Polar Anchors in a Greasy Groove: A Two-Helix Binder on a Mobilisation Protein

The target is a bacterial mobilisation domain-containing protein from Campylobacterales, possibly one domain of a longer chain. Its sequence is: MNRTEYLKNYKHYHYERTRKIVTFPLLTEDFEALKIRADALDMKATKLAKEVVLNFIENSPNQFMTKEQWELVQSYIRISRGIANNINQIAYKANIGEFIDVNILISALKKYEDEFRLLIAKL

The binder is a 63-residue minibinder with two helices, and it begins as: MVIIILMSLFKRLKNLKKKLKKAAKKLGKKGNKKAEKAVKEIIKRIEKMIDELEEKIEKAEKK

A model of the two together, with the target as the first chain:
């Protein structure tokens, strides 16, 4: 058994014997708030809820992502979506033979790179 | 929390890279070499950000 195969088998065995599932209802308003935050981080709502619980267990309840870090993540996600949308429009315009101004795209990329570096430095 | 955020950002960048590669292919088929070149440059910059993110994830996993 190679190392990769061993680690995979170990994780499967360990998961089945050491895990419990937690289930609880949320008010619709609270679930929607959780999902909005999870969507902003590109993760499932259950995964974000698990992270909050683990942080509470390991630390004081307020030692997960700071408001500043959260705002930077939201900004970066919004910016990356903007780049993707611009690229899709450029491809569409090229498909129908219309004029394309790529300098706007290059400038937007510089902004996104700067925001990315700020975010990574704060994580 | 930090490693989960880093992995989420990693997934976002990889998905963006996939979209950019599709767009570059379309632009190449239409003969728009100026736009294709610009998109390929963006892909290279995204790949650099992915590499930086992978490095940070690796360091976080060692801790």
């Amino acid at each position: 058994m190679n190392r990769t195969e061993y680690l995979k088998n170990y994780k499967h065995y360990h998961y089945e014997r050491t895990r419990k599932i937690v289930t609880f209802p949320l008010l619709t308003e609270d679930f929607e708030a959780l999902k909005i935050r999870a969507d902003a981080l590109d993760m499932k709502a259950t995964k974000l809820a698990k992270e909050v619980v683990l942080n509470f267990i390991e630390n004081s309840p307020n030692q997960f992502m700071t408001k500043e870090q959260w705002e930077l993540v939201q900004s970066y996600i919004r910016i990356s979506r903007g780049i993707a949308n611009n690229i899709n429009q450029i491809a569409y315009k090229a498909n129908i033979g219309e004029f394309i101004d790529v300098n706007i795209l290059i400038s937007a990329l510089k902004k996104y790179e700067d925001e990315f570096r700020l975010l990574i430095a704060k994580l | 929390m930090v490693i989960i955020i880093l992995m989420s950002l990693f997934k976002r960048l990889k998905n963006l890279k996939k979209k950019l590669k599709k767009a570059a292919k379309k632009l190449g088929k239409k003969g728009n070499k100026k736009a294709e070149k610009a998109v390929k440059e963006i892909i290279k910059r995204i790949e650099k950000m992915i590499d930086e993110l992978e490095e940070k994830i690796e360091k976080a996993e060692k801790k």

The chemical problem is a mixed surface. The target offers aliphatic side chains such as I83, I87, L105 and L109, but sets among them the aromatic rings of Y76, Y112 and F116 and the charges of R81, E113 and R117. A binder must bury grease without stranding polar groups. In the starting model, helix 1 runs past Y76, I87 and A94, while helix 2 covers L105, L109 and E113. Nothing here is measured in a laboratory: the structures are computed, and each effect is called from how a structure prediction model scores the interface.

1. The first candidate carries L6M, K19M, A35W and R45L. Together these swaps appear to impair binding to the target severely, by prediction, and the parent stays as it was. In the parent, L6 on helix 1 packs against target L123, K19 lightly touches A84, and A35 on helix 2 grazes I100 and V102. R45 lies on L109 and forms a salt bridge with E113. The new model has no trustworthy placement, so its contacts cannot be compared. One plausible cost is R45L, since leucine has no charge to offer E113.

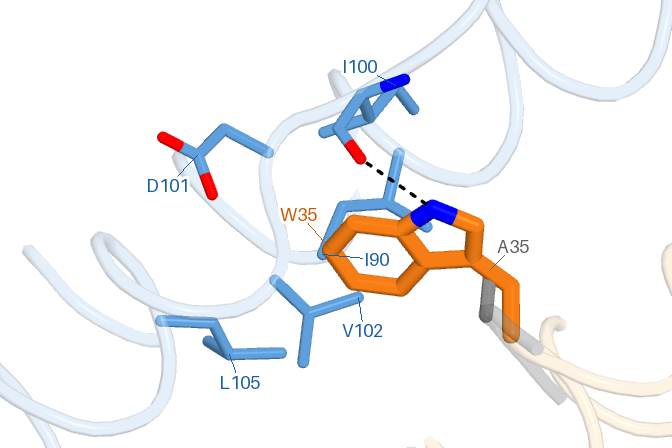
A35W in close-up, with the old side chain gray, the new one orange, and target residues I90, I100, D101, V102 and L105 blue. Throughout, dashed lines are the polar contacts of just the one model drawn; the text follows the consensus of the predictions, so the two can differ.

2. The next candidate carries L13Q and A35S. The model is sound and the predicted affinity flag reads up, a plain gain, so both swaps enter the parent. On helix 1, L13 packs on target Y76 and F116; Q13 keeps F116 and hydrogen-bonds to Y76. S35 grazes I100 and V102 just as A35 did. Elsewhere, I46 gains L109 and E52 gains F116, while R45 loses its packing on E113. A polar side chain beside a tyrosine may explain the gain, though the two swaps are not separated.

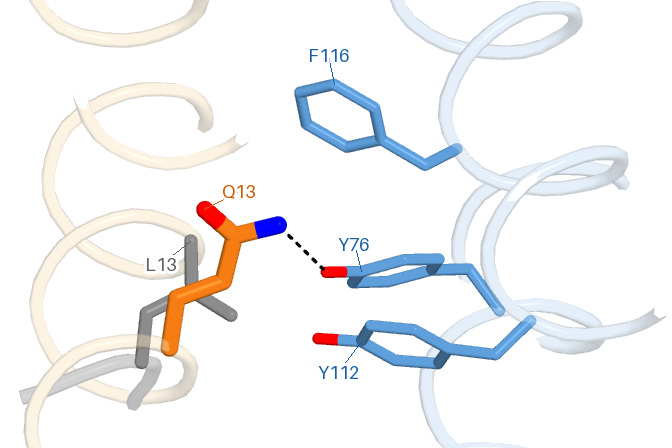
L13Q in close-up, with target residues Y76, Y112 and F116.

3. Next come I42L and E61K, both on helix 2. Carrying them, the binder is probably a stronger binder than the parent, by a plain margin, and both are kept. L42 touches the same target residues as I42 did: L105, I106 and L109. Residue 61 has no steady target contact before or after. R45 regains packing on E113, while R12 loses S80. Leucine and isoleucine are equally greasy and differ only in shape, so the contacts do not really explain the improvement.

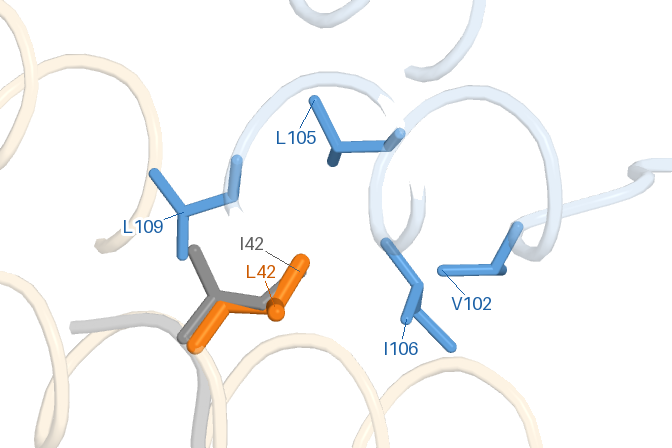
I42L in close-up, with target residues V102, L105, I106 and L109.

4. This candidate combines I4F, Q13F, L42F and R45K. It is predicted to underperform the parent in binding the target by a large margin, and none of the four is kept. F4 loses the contacts I4 made with target M43 and E51. F13 gives up the hydrogen bond to Y76 and packs on I79, I83 and F116. F42 keeps L109 but loses L105 and I106, while K45 keeps the salt bridge with E113 but not the packing. The whole pose shifts, so blame cannot be assigned; the bulk of three added phenylalanines is a reasonable suspect.

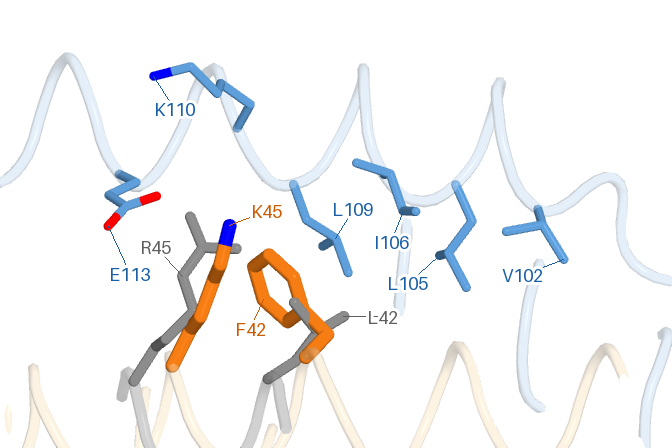
L42F and R45K in close-up, with target residues V102, L105, I106, L109, K110 and E113.

5. Here the swaps are L9A, K26A and K30R on helix 1 and L53A on helix 2. Together they appear to improve binding to the target, a plain predicted gain, and all four join the parent. A9 still packs on Y76 but trades L119 for F116. A26 only grazes A91, A94 and N95, where K26 packed on A91 and N95. R30 packs on A94 and hydrogen-bonds to its backbone, and A53 stays on F116. V2 and I5 gain contacts around L119 and L123, though K56 loses its backbone hydrogen bonds. Perhaps small side chains suffice at 9, 26 and 53.

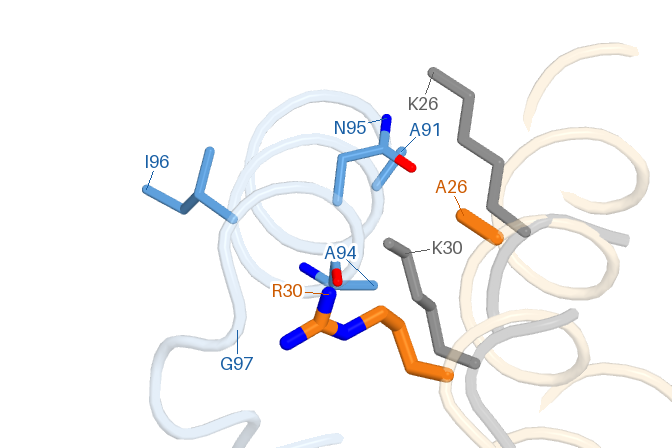
K30R and K26A in close-up, with target residues A91, A94, N95, I96 and G97.

6. L20F and A23Y, both on helix 1, make the next candidate. The model passes its check, but the predicted affinity flag points down, and steeply; the parent stands. L20 packs on target I87, whereas F20 reaches I90 and L105. A23 sits on A91, whereas Y23 packs on F99 and L105 and hydrogen-bonds to the backbone of I100. R12 also loses I77, and I5 loses L123. New contacts therefore do not guarantee a better prediction; the likely trouble is size, with two large rings replacing smaller side chains.

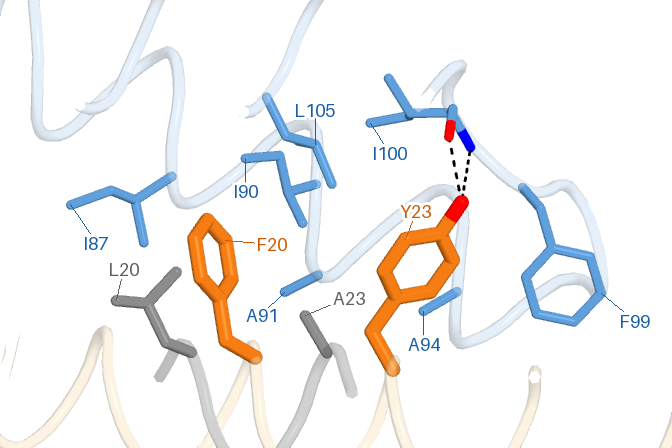
A23Y and L20F in close-up, with target residues I87, I90, A91, A94, F99, I100 and L105.

7. The swaps now are M1F, A26W, M49Y and A53I. With them the binder is probably a much weaker binder than the parent, and none is adopted. In the parent, M1 has no steady target contact, A26 grazes A91, A94 and N95, M49 packs on Y112, E113 and F116, and A53 packs on F116. The new model gives no reliable placement, so the fate of these contacts is unknown. Added bulk at 26 and 53, where alanine already sits against the target, may contribute.

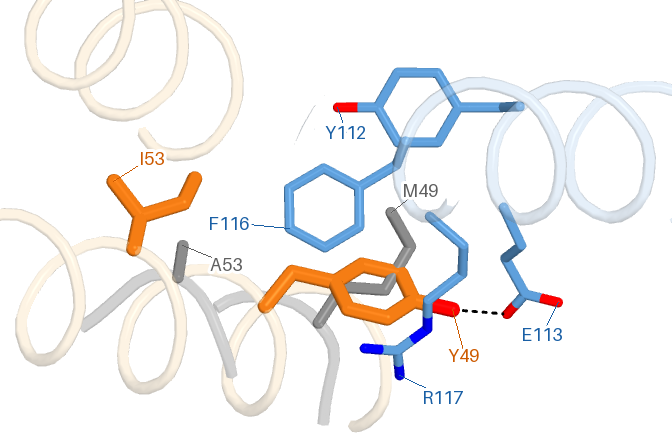
M49Y and A53I in close-up, with target residues Y112, E113, F116 and R117.

8. Two helix 2 swaps, R45Q and A53L, define this candidate. It is expected to underperform the parent in binding the target, plainly though not drastically, and the parent is retained. Q45 still packs on L109 but loses the salt bridge with E113. L53 remains on F116, as A53 did. On helix 1, Q13 loses its hydrogen bond to Y76, A9 loses F116, and I5 loses L119. Glutamine's lack of charge opposite E113 is a likely part of the cost, but A53L came with it.

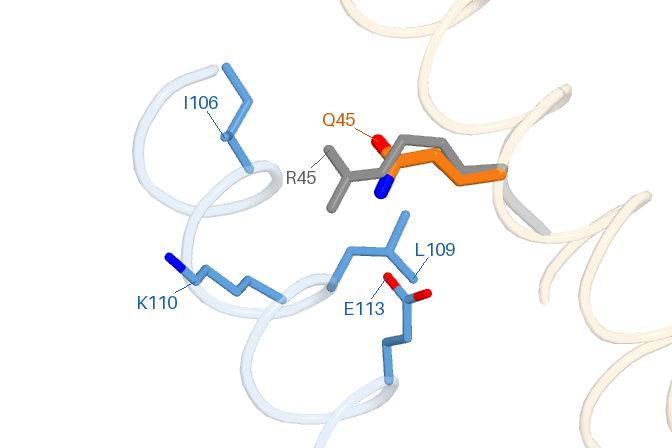
R45Q in close-up, with target residues I106, L109, K110 and E113.

9. L16I, K19M and L20Q on helix 1 are joined by V39I on helix 2. The set appears to impair binding to the target badly, as modelled, and is not carried forward. In the parent, L16 packs on I83, A84 and Y112; K19 packs on A84 and I87 and hydrogen-bonds to N88; L20 rests on I87; and V39 grazes V102 and L105. No dependable pose emerges to show what replaces them. Polar Q20 would be a poor match for greasy I87, which may be one factor among four.

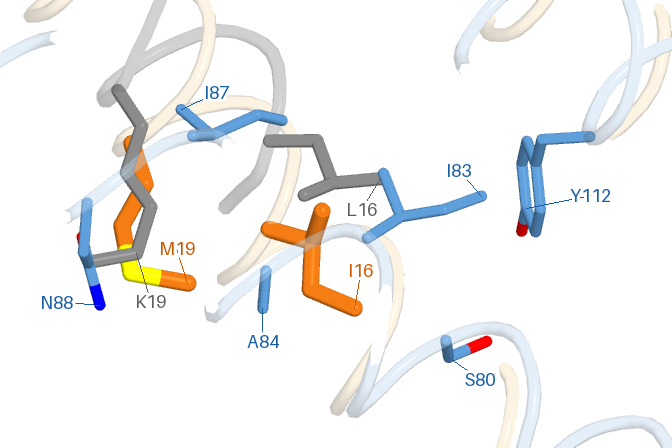
L16I and K19M in close-up, with target residues S80, I83, A84, I87, N88 and Y112.

10. R12H and V39L come next. The model is sound and the predicted affinity flag reads flat: about the same as the parent, which is left unchanged. R12 packs on target I77 with its charge close to that of R81; H12 keeps I77 and adds S80. L39 packs on V102, where V39 only grazed V102 and L105. Histidine usually carries less positive charge than arginine, so repulsion from R81 may ease, but the prediction shows no net benefit.

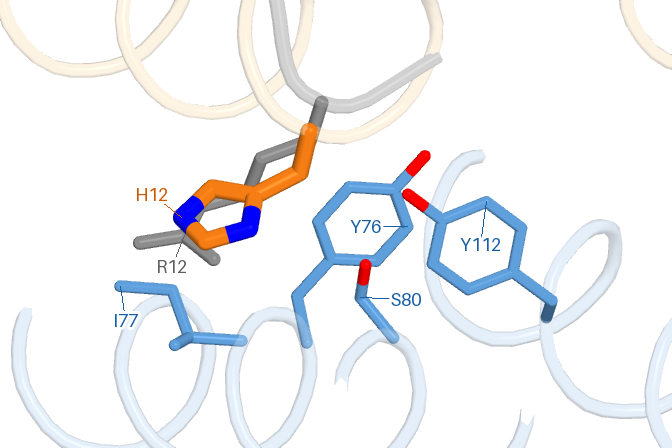
R12H in close-up, with target residues Y76, I77, S80 and Y112.

11. This candidate carries M1S, N32D, K59E and A60F. With these swaps the binder is probably a stronger binder than the parent, by a plain margin, and all four are kept. Direct contacts are sparse: S1 grazes F64, D32 grazes I100 as N32 did, E59 touches nothing steadily, and F60 grazes L123. R30 moves its hydrogen bond from the backbone of A94 to that of E98. These small changes do not clearly account for the gain.

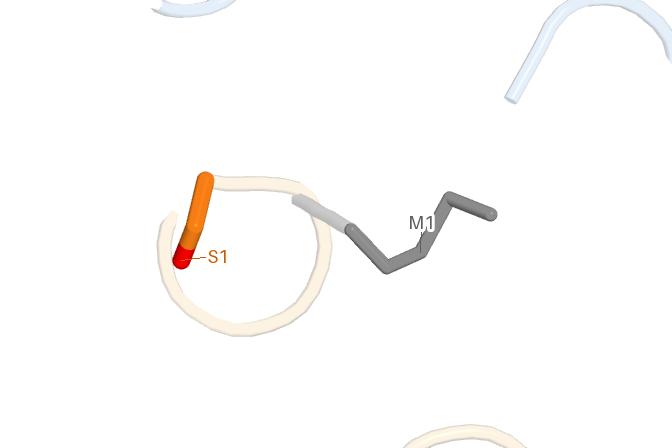
M1S in close-up, with the old binder laid onto the new pose; no target residue lies close enough to be drawn.

12. A23I, L27K, M49Q and K56I are tried together. The resulting binder is predicted to underperform the parent in binding the target by a wide margin, and the parent stays. There, A23 packs on A91, L27 on A94 and I100, M49 on Y112, E113 and F116, and K56 on I120. The new pose is too uncertain to read. L27K would bring a charge to a greasy patch, a plausible cost that cannot be separated from the other three.

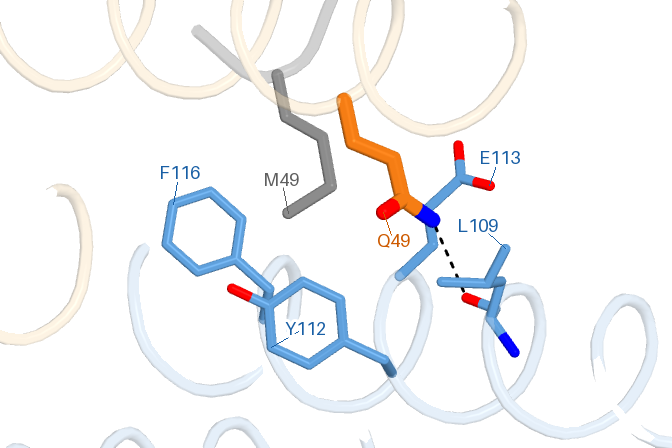
M49Q in close-up, with target residues L109, Y112, E113 and F116.

13. Four helix 1 swaps follow: A9V, K19M, L20F and A26T. They appear to impair binding to the target, a plain predicted loss, and are dropped. V9 keeps Y76 and F116, and T26 still only grazes A91, A94 and N95. F20 holds I87 and adds I83 and L105. M19 keeps A84 and I87 but loses the hydrogen bond to N88, which methionine's side chain is poorly suited to replace. That may matter, although I5 also loses L119 and L123.

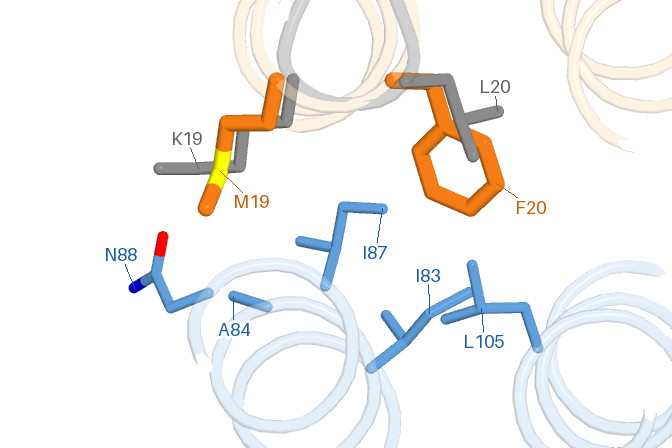
K19M and L20F in close-up, with target residues I83, A84, I87, N88 and L105.

14. R12M, L27W, V39I and E52N form the next set. The pose is readable, but the predicted affinity flag reads down, a plain loss, so the parent is unchanged. M12 packs on Y76 and I77 and removes the like charge near R81. W27 keeps A94 and I100 and adds I90, including a hydrogen bond to its backbone. I39 grazes I90 and V102. N52, however, merely grazes F116, and the salt bridge from E52 to R117 is gone. Losing that charge pair may outweigh the added contacts.

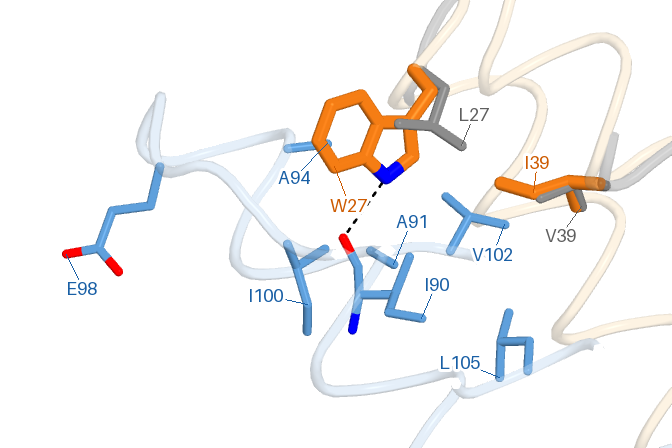
L27W and V39I in close-up, with target residues I90, A91, A94, E98, I100, V102 and L105.

15. Q13L and E52D are paired here. Carrying both, the binder is probably far weaker than the parent, and neither is kept. Q13 hydrogen-bonds to Y76 and packs on Y112; L13 packs on Y112 and F116 without the hydrogen bond. D52 keeps the salt bridge with R117 and adds F116. Leucine's inability to hydrogen-bond to Y76 is the more visible loss, though the shorter acid at 52 is not cleared.

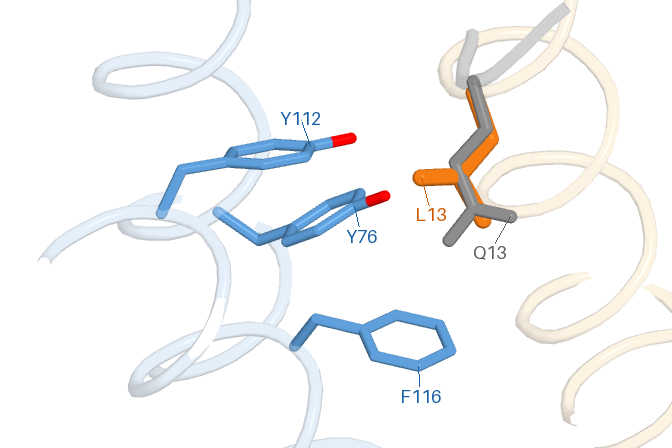
Q13L in close-up, with target residues Y76, Y112 and F116.

16. R30K and R45A make up this candidate. It is modelled as underperforming the parent in binding the target, by a plain margin, and the parent remains. K30 still packs on A94 and hydrogen-bonds to the backbone of E98, but trades I100 for G97. A45 only grazes L109 and has no salt bridge with E113. The missing charge at 45 is the likelier cost, but the pairing leaves this open.

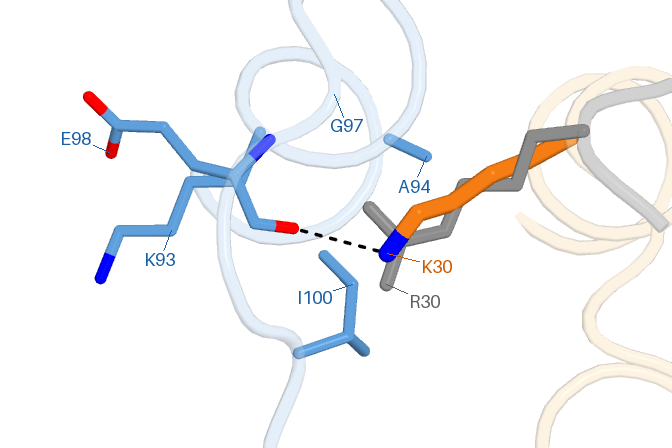
R30K in close-up, with target residues K93, A94, G97, E98 and I100.

The overall best is therefore the parent formed with M1S, N32D, K59E and A60F, which also carries the swaps kept before them. It is predicted to be far better than the starting design, with a confidently modelled interface. Its sequence is: SVIIILMSAFKRQKNLKKKLKKAAKALGKRGDKKSEKAVKELIKRIEKMIDEAEEKIEEFKKK

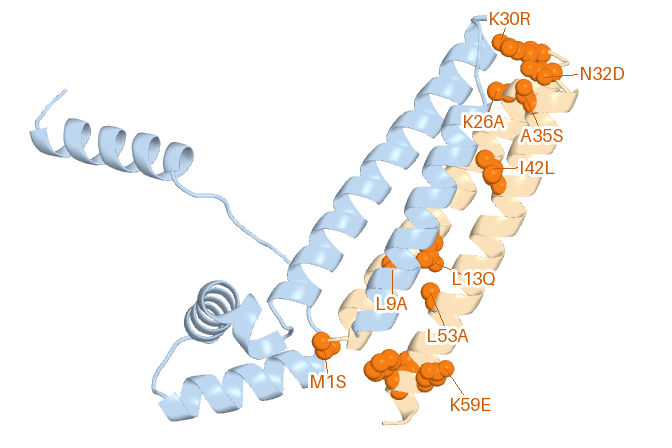
The whole final complex, with the target pale blue, the binder pale orange, and side chains that differ from the start shown as orange spheres.

What this target wants, as far as the predictions favor anything, is a greasy seam pinned by a few polar contacts. Along helix 1, V2, I5 and L6 cover the L123 end, L16 and L20 pack around I83, A84 and I87, and L27 meets A94 and I100. On helix 2, L42 covers L105, I106 and L109, while M49 lies on Y112, E113 and F116. Medium-sized, flexible greasy side chains serve these places; the aromatic swaps at 20, 27, 42 and 49 all sit in losing sets.

The polar positions need more specific chemistry. Q13 suits Y76, and both sets returning a greasy residue there fare much worse. R45 pairs with E113, and every set replacing it loses, although lysine kept the salt bridge. E52 faces R117, K19 reaches N88, and R30 holds the backbone near E98.

Small residues are favored at 9, 23, 26 and 53, where every larger replacement of alanine belongs to a losing set. Avoid added bulk there, and avoid discarding charge opposite E113 or R117. Most swaps came in groups, so these are leanings rather than isolated effects, and whether the final design binds at all remains unknown.